Designing a minibinder against archaeal MoaB

The target is the molybdopterin biosynthesis enzyme MoaB, from Archaea.

Target sequence: MTHKHQKETECKIKIITVSDTRNIEKDKSGDKIQEILNDKKHTIDRTIIKDNKTQIINKISQKYDLIIYCGGTGISKRDVTVEAIKPLLDKEITGFAQYFRSKSFEEVGSRAILTRAIGGVINNTLVFALPGSVNAAKTGAKIIKKELNHLMYHIKQ

Starting binder sequence: QEVRFSEDAIDTMRLYATLLKRAERNGTISESDRETMLVLLQRLVRSIPDRELADRFKREGERAIDNDPDLRRELERLLESLLAEAERQ

Folding the sequences together gives this model.
Amino acid sequence: MTHKHQKETECKIKIITVSDTRNIEKDKSGDKIQEILNDKKHTIDRTIIKDNKTQIINKISQKYDLIIYCGGTGISKRDVTVEAIKPLLDKEITGFAQYFRSKSFEEVGSRAILTRAIGGVINNTLVFALPGSVNAAKTGAKIIKKELNHLMYHIKQ
Amino acid sequence: QEVRFSEDAIDTMRLYATLLKRAERNGTISESDRETMLVLLQRLVRSIPDRELADRFKREGERAIDNDPDLRRELERLLESLLAEAERQ
């Protein structure tokens, strides 16, 4: 039996760093996500926005197949990325958060309880929010890369 | 002839409708959802080229956010109608 839902597809990808302090030249986490997802078939756009719900919400668009927010997923008052995105998800991919946390437990132990990484679908667009550290962004991007073709196949049905 | 909606207007209408459906299912609007709906309402009003329609969304959208469930259902129906029309264009 062949796997017919693993076909490679072109993806329009947006990487949005959420930070009050970074600029593009100092965005190691965004650089790592782009490096991991880079593929000739894909287009990758980058931007940096502030830790601000309005700016986060205003970047959600069907123009992209995949949007990755990086930063603002912690538990401090300034961390508003999850609060901005979660209400807008048509479907949450709860397995993403669970698997990400499992990998984080292997890497950092009990500190992984602080993570609020999330993934889901808005109409035809995959949307993820990752922690802002380089290692957490790397872990999340690897999971997304591994499953991207599979996820894209299912949301286009 | 009908007004053409930009891609941004269509995206915004879909997102706003999602929150209206959530409010209907829940019977109330959380403070977090209220904040999100206000952002989307402002984005929607900016993106709609028809002034009368934009003004209507501004007035009625603000009232719907203030827990008027009948108005929320009416706006949801209007949004679904507009989205269906936009998809035909």

All structures and binding outcomes here are computed predictions, with no measured affinity behind them.

Trial 1 puts Glu35Arg and Leu40Tyr into the starting binder, and predicted affinity is much lower. In the parent sequence, Glu35 forms a salt bridge with target Lys53 and Leu40 rests against target Ile57. Arginine would set one positive charge beside another, and tyrosine needs more room than leucine. Either could be responsible, but the model cannot place this variant reliably on the target.

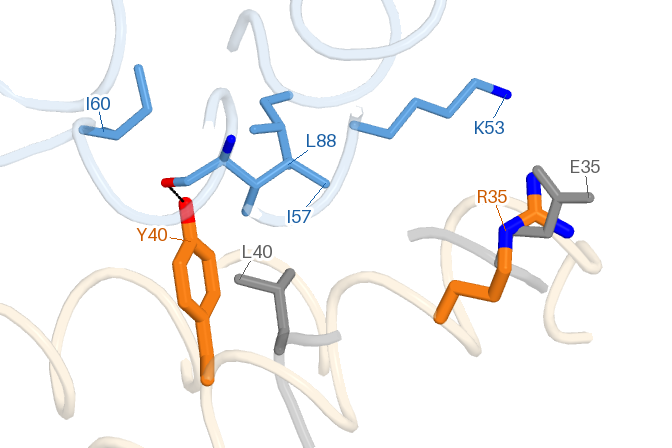
Binder mutations Leu40Tyr and Glu35Arg with target Lys53, Ile57, Ile60 and Leu88, showing old side chains in gray, new ones in orange and target residues in blue. These views use one predicted model apiece and draw its polar contacts as dashes; only those that persist from model to model count as bonds in the text.

Trial 2 makes Leu40Val alone, which is predicted to be helpful. Where leucine lay against target Ile57, valine only grazes Ile57 and Leu88, and binder Arg22 loses its hydrogen bond to the backbone of target Pro87. Reduced contact does not explain a gain, though a smaller side chain may let the binder's second helix settle more comfortably. This variant becomes the parent sequence.

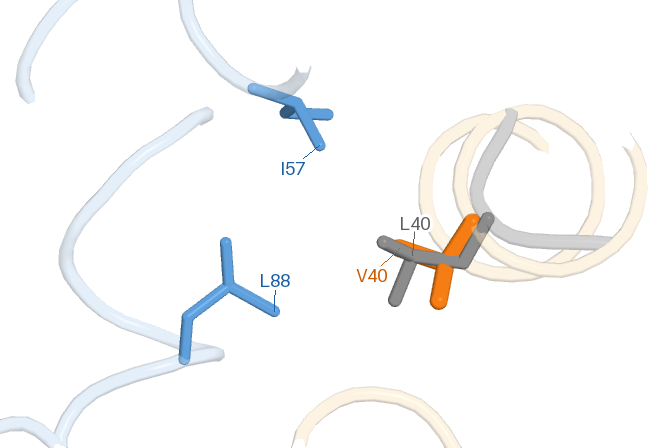
Leu40Val in the binder, beside target Ile57 and Leu88.

Trial 3 combines Asp11Glu with Thr18Ser, and the design is predicted to bind much worse. Asp11 lies against target Gln62 and hydrogen bonds to its backbone, and the longer glutamate extends both interactions to Ser61. Serine keeps the hydrogen bond from Thr18 to target Asp90 but loses the packing on Leu88, as suits the removal of a methyl group. That loss may matter, but the mutations are not separated, and new backbone hydrogen bonds from binder Arg22 do not rescue them.

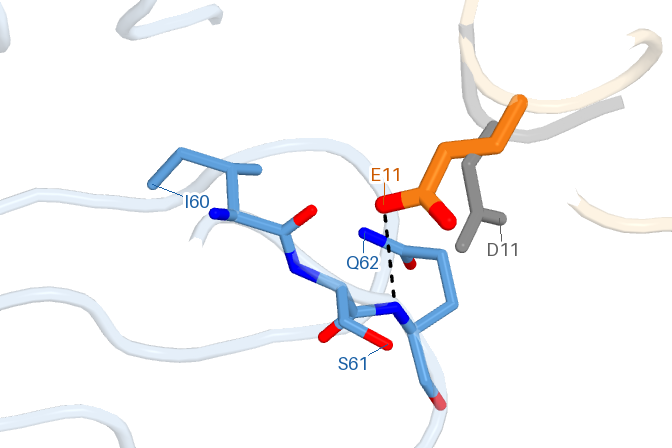
Asp11Glu in the binder, beside target Ile60, Ser61 and Gln62.

In trial 4, Arg22Ile and Asp33Val together are expected to hurt badly. Arg22 leans on target Pro87, whereas the shorter, branched isoleucine only brushes Pro87 and Leu89. Position 33 stays at the fringe of Pro87 with either residue. Binder Asp11 and Glu7 pick up contacts, but Arg14 leaves target Asn123, Thr18 loses its bond to Asp90 and Leu19 comes off Pro87, suggesting that much of the first helix sits less well.

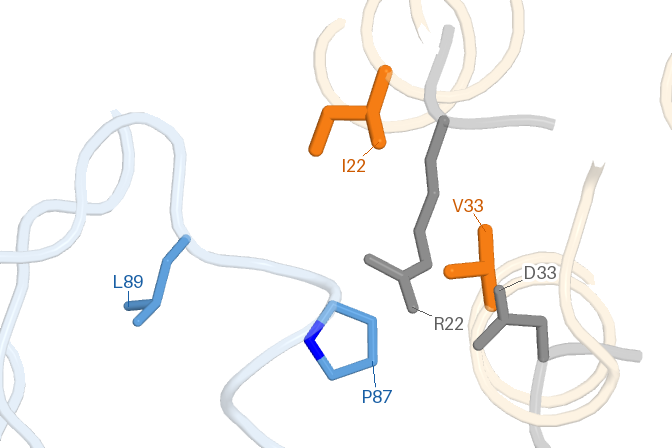
Arg22Ile and Asp33Val in the binder, beside target Pro87 and Leu89.

Trial 5 makes Arg14His, Arg22Lys, Leu38Gln and Ile65Val, a set predicted to be harmless but no improvement. His14 keeps the contact with target Asn123 and adds a hydrogen bond to Asp90. Lys22, long and positive like arginine, stays on target Pro87 and donates hydrogen bonds to the backbone of Lys86, Pro87 and Leu89. Binder positions 38 and 65 make no lasting target contact before or after. The extra bonds bring no net predicted gain, so the parent sequence stands.

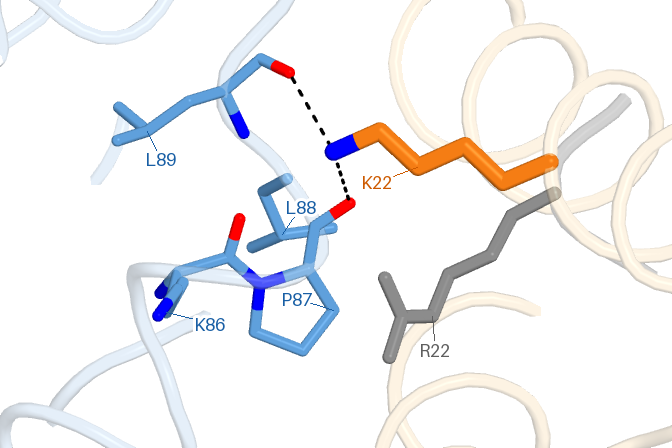
Arg22Lys in the binder, beside target Lys86, Pro87, Leu88 and Leu89.

With Asp11Asn, Leu15Arg, Arg22Lys and Thr36Arg, trial 6 is far less likely to bind, by the model. No dependable complex emerges. In the parent sequence, Leu15 sits on target Ile60 and Leu88, and Thr36 on Ile57 and Leu88, so two large charged residues now face a hydrophobic patch. They are likelier causes than Lys22, which was tolerated in trial 5, though the loss of charge at binder position 11 could also contribute.

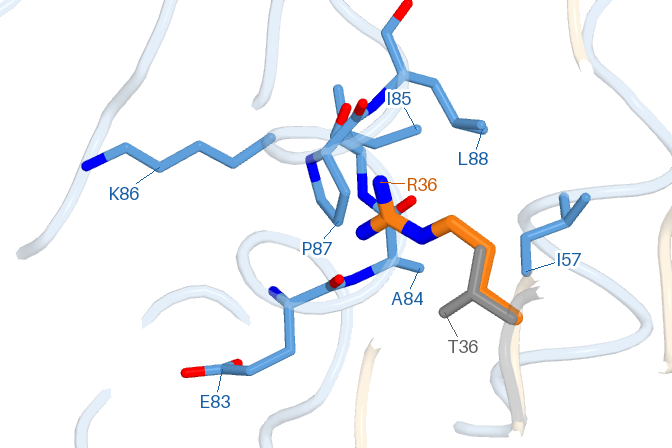
Binder mutation Thr36Arg, overlaid on the parent's pose, with target Ile57 and the stretch from Glu83 to Leu88.

Trial 7 introduces Arg14Thr, Leu15Ile, Thr18Lys and Thr36Phe, and predicted affinity is again much lower, with the binder's position left uncertain. The replaced residues include three that pack around target Leu88, along with Arg14, which reaches Asn123. Isoleucine changes the branching at position 15, while lysine and phenylalanine are much larger than the threonines they replace. Crowding around target Leu88 is a plausible cause, but no single mutation can be blamed.

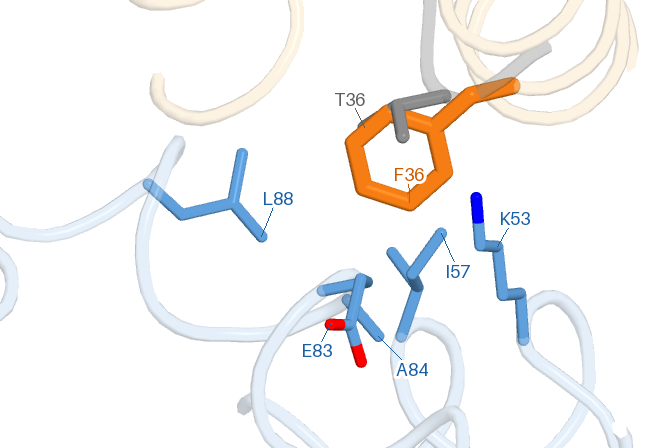
Thr36Phe in the binder, beside target Lys53, Ile57, Glu83, Ala84 and Leu88.

Trial 8 tests Asp11Ser alone, and it is predicted to be harmful. Aspartate packs against target Gln62 and bonds to its backbone, while serine makes only glancing contact with the loop from Ile60 to Gln62. Binder Arg22 regains its bond to the target Pro87 backbone without making up the difference. Serine is probably too short to hold this loop, although trial 3 shows that extra reach is no guarantee of a better prediction.

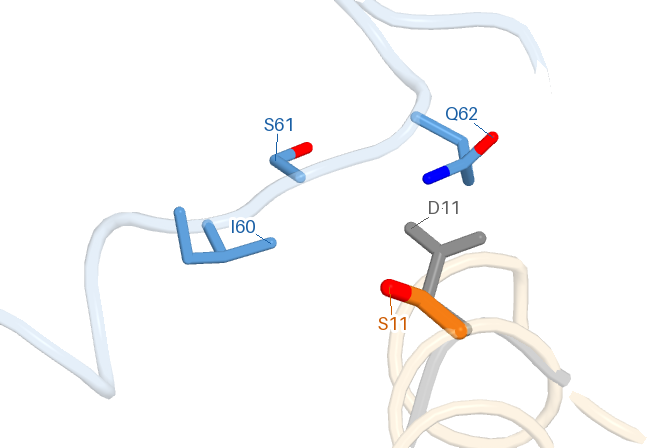
Asp11Ser in the binder, beside target Ile60, Ser61 and Gln62.

Trial 9, with Arg14Ser, Arg22Asn, Thr36Gln and Arg43Val, is predicted to bind far worse and yields no trustworthy pose. It removes the arginines that touch target Asn123 and Pro87, as well as Arg43, which hydrogen bonds to the backbone of target Ile57 and Ile60. A valine side chain cannot make those bonds. Glutamine at binder position 36 also brings a longer polar group to target Ile57 and Leu88, so several losses may add up.

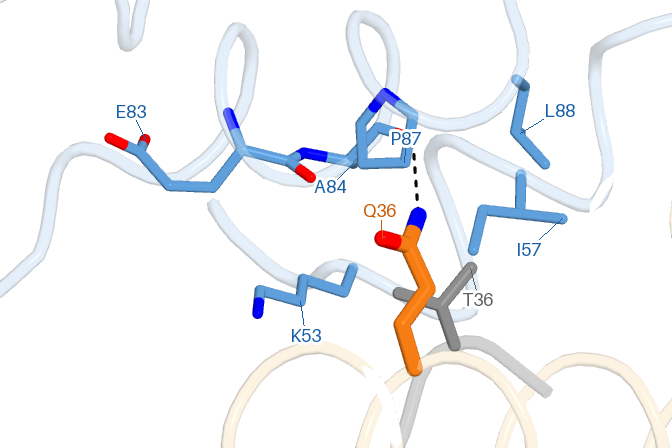
Thr36Gln in the binder, beside target Lys53, Ile57, Glu83, Ala84, Pro87 and Leu88.

The mutations of trial 10 are Leu15Val, Leu19Phe, Arg22Tyr and Glu35Lys, and they are expected to hurt severely. The parent's two leucines cover target Ile60, Pro87 and Leu88, with Arg22 also on Pro87. Shrinking one leucine and adding two aromatic rings may spoil that fit, and Lys35 would repel its former salt-bridge partner, target Lys53. These remain inferences, since the model settles on no clear binding mode.

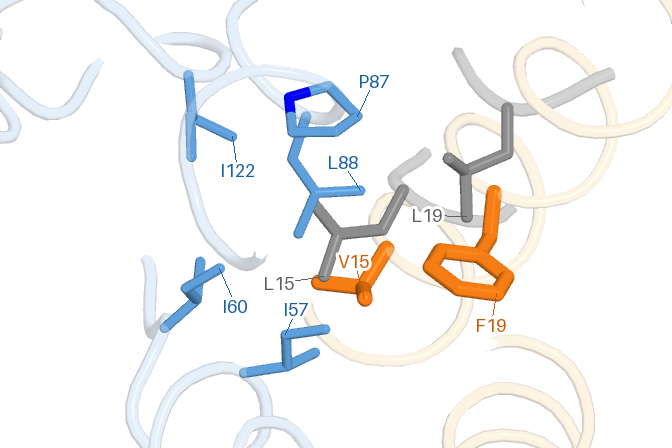
Leu15Val and Leu19Phe in the binder, beside target Ile57, Ile60, Pro87, Leu88 and Ile122.

Trial 11 makes the single mutation Val40Trp, and predicted affinity is lower. Valine hardly meets the target, whereas tryptophan packs against target Ile57, Ile60 and Leu88 and hydrogen bonds to the Ile57 backbone. The whole binder shifts, however. Its Asp11 and Leu15 gain contacts with target Ser61 and Gln62, but Arg14 leaves Asn123, Leu15 leaves Leu88 and Thr18 loses its bond to Asp90. The ring seems to act as a wedge, consistent with valine also outperforming leucine here.

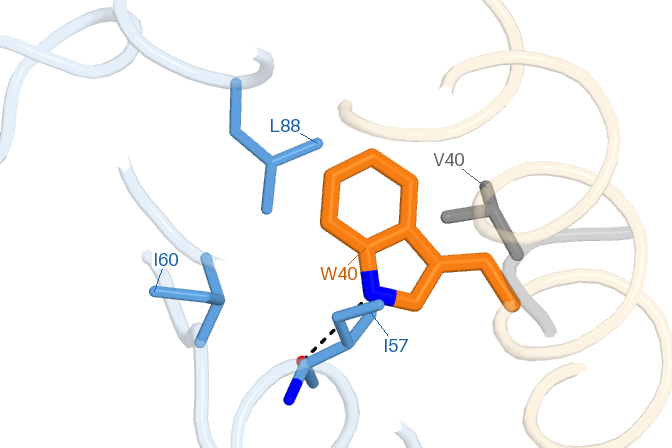
Val40Trp in the binder, beside target Ile57, Ile60 and Leu88.

Trial 12 brings together Leu19Val, Arg22Gln, Val39Glu and Arg43Tyr, making the design much less likely to bind, by the model. The complex is too uncertain to show new contacts. Val39 normally lies on target Thr54 and Ile57, where a carboxylate could be costly to bury. Tyrosine is unlikely to reproduce the backbone bonds of binder Arg43, and the shorter residues at 19 and 22 may uncover target Pro87 and Leu88.

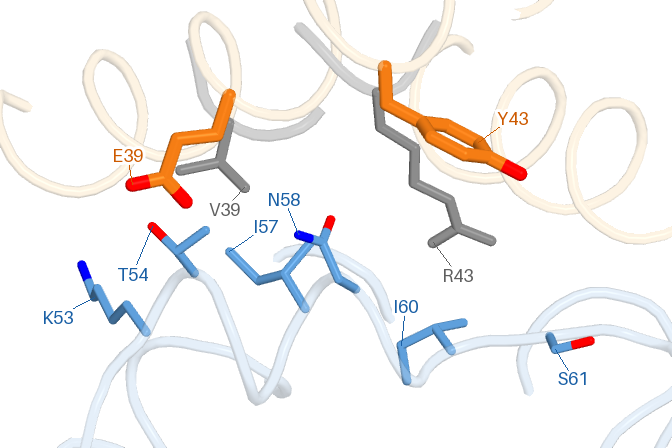
Binder mutations Arg43Tyr and Val39Glu, overlaid on the parent's pose, with target Lys53, Thr54, Ile57, Asn58, Ile60 and Ser61.

In trial 13, Asp11Glu, Leu19Phe, Arg22Asp and Val39Ile are predicted to be very harmful, and no credible pose results. Aspartate at binder position 22 puts a short acid near the backbone carbonyls around target Pro87, which suit a donor better. Glu11, facing target Gln62, and Phe19, facing Pro87 and Leu88, have both appeared in poorly scoring sets before. Ile39 adds just one carbon beside target Thr54 and Ile57, and its own effect is hidden.

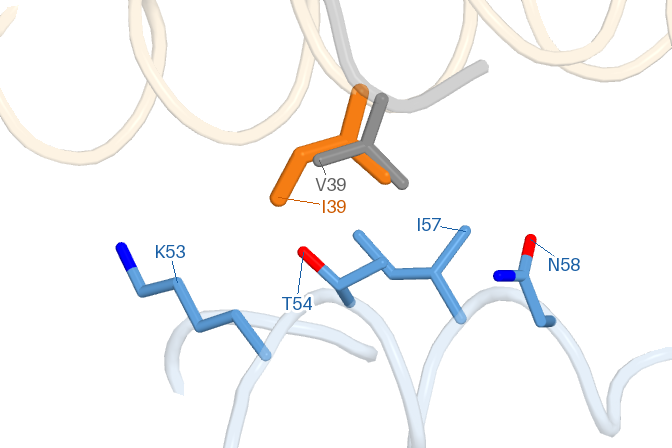
Val39Ile in the binder, beside target Lys53, Thr54, Ile57 and Asn58.

Trial 14 makes Asp11Ser, Leu19Val, Val39Ile and Arg43Pro, and the variant is predicted to bind much worse, without a reliable placement. Ser11 already weakened the modelled hold on target Gln62 by itself, and Val19 offers less surface to Pro87 and Leu88. Proline removes the bonds from binder Arg43 to the target backbone and probably distorts the second helix. Ile39 again cannot be judged in this company.

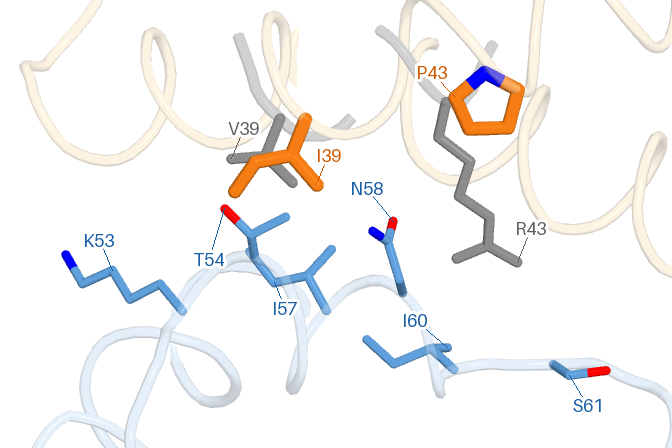
Val39Ile and Arg43Pro in the binder, beside target Lys53, Thr54, Ile57, Asn58, Ile60 and Ser61.

Trial 15 pairs Arg22His with Val39Thr, and predicted affinity is far lower. His22 stays on target Pro87 and adds hydrogen bonds to the backbone of Pro87 and Leu89. Thr39 touches target Thr54 and Ile57 as valine did, and binder Leu15 gains contact with Ile122. The contacts do not account for the drop. Possible costs are a hydroxyl against the nonpolar Ile57 and the loss of positive charge at binder position 22.

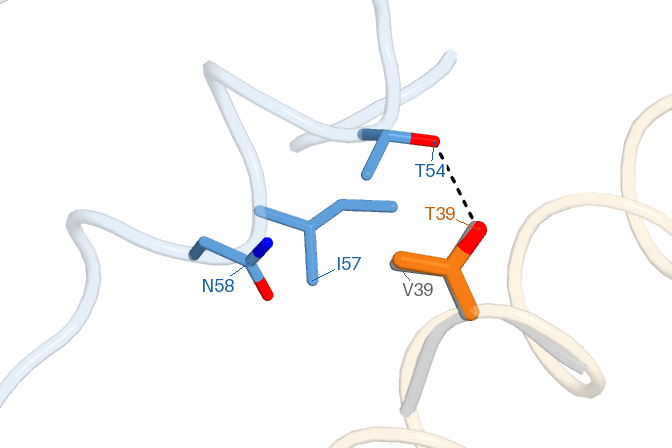
Val39Thr in the binder, beside target Thr54, Ile57 and Asn58.

Trial 16 pairs Val39Ile with Asp66Gly, and the design is predicted to bind better. Isoleucine keeps valine's packing on target Thr54 and Ile57 and extends it to Lys53, so a little more hydrocarbon appears to fit here. Binder position 66 lies in a loop and has no persistent target contact with either residue. Ile39 is the more direct explanation, though glycine could act through the binder's fold. Both are carried into the new parent sequence.

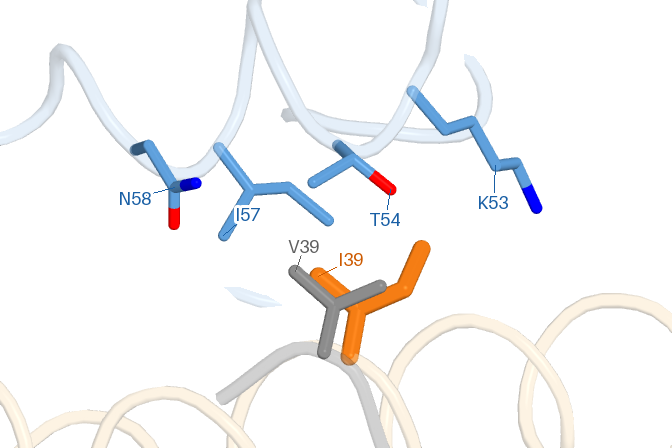
Val39Ile in the binder, beside target Lys53, Thr54, Ile57 and Asn58.

Trial 17 adds Thr36Ser, Leu41Val, Pro49Ala and Glu60Leu, which together are expected to help. Ser36 gives up threonine's packing on target Ile57 and Leu88 and hydrogen bonds to Lys53 instead, while binder Leu19 loses touch with Pro87. The other three positions have no regular contact with the target before or after. A small polar residue at 36 may relieve crowding while engaging the lysine, but effects within the binder could matter too. All four mutations enter the parent sequence.

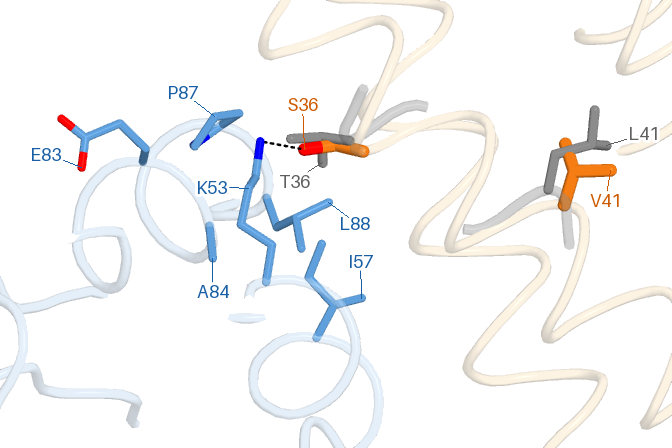
Thr36Ser and Leu41Val in the binder, with target Lys53, Ile57, Glu83, Ala84, Pro87 and Leu88.

Trial 18 tries Thr18Leu, Glu35Pro, Ile39Asn and Val40Trp, and the model finds the variant far less likely to bind, with no convincing pose. Leucine cannot keep the hydrogen bond from Thr18 to target Asp90. Proline removes the salt bridge to target Lys53 and is ill suited to a helix, asparagine puts a polar group against Ile57, and Trp40 was already unfavorable alone. The parent sequence is kept.

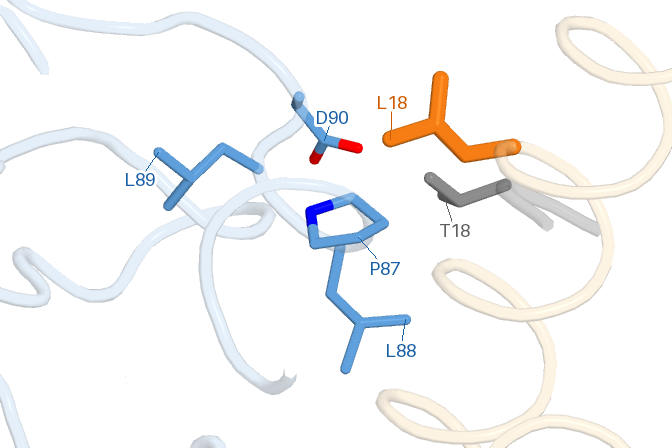
Binder mutation Thr18Leu, overlaid on the parent's pose, with target Pro87, Leu88, Leu89 and Asp90.

The best design comes from trial 17 and carries Thr36Ser, Val39Ile, Leu40Val, Leu41Val, Pro49Ala, Glu60Leu and Asp66Gly. It is predicted to bind far better than the starting binder, and its interface is modelled with confidence.

Final binder sequence: QEVRFSEDAIDTMRLYATLLKRAERNGTISESDRESMLIVVQRLVRSIADRELADRFKRLGERAIGNDPDLRRELERLLESLLAEAERQ

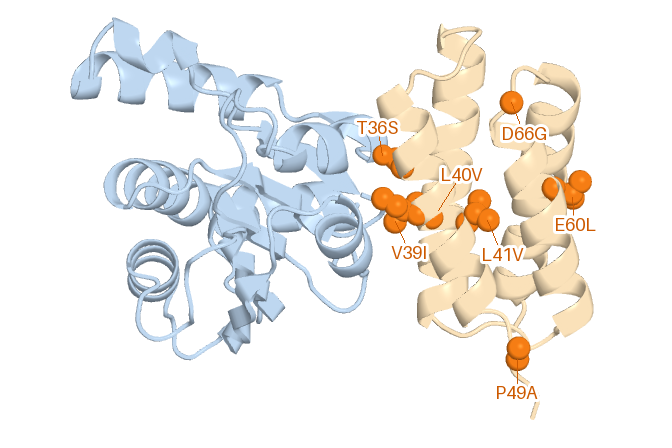
The whole final complex, with the target in pale blue, the binder in pale orange and side chains that differ from the start as orange spheres.

The predictions favor two binder helices that cover the target's hydrophobic patch with modestly sized aliphatic side chains. Binder Leu15 lies on target Ile60 and Leu88, Leu19 on Leu88, and Ile39 on Lys53, Thr54 and Ile57. Binder position 40 does best with a small valine that scarcely touches the target.

Around that patch, the favored residues are polar. Binder Asp11 holds the backbone of target Gln62, Thr18 both packs on Leu88 and bonds to Asp90, and Arg43 bonds to the backbone of Ile57 and Ile60. Binder Ser32, Glu35 and Ser36 converge on target Lys53. Position 22 appears to suit a long positive side chain over target Pro87, either arginine or lysine, and position 14 accepts arginine or histidine against target Asn123.

The predictions argue most directly against a bulky residue at binder position 40 and against shortening Asp11 to serine. Evidence from combined mutations also discourages large residues at 36, polar ones at 39, positive charge at 35, proline in the second helix, and replacing Leu15, Leu19, Thr18 or Arg43. Added contacts alone are a poor guide on this target, since several variants gain hydrogen bonds and are still predicted to bind worse.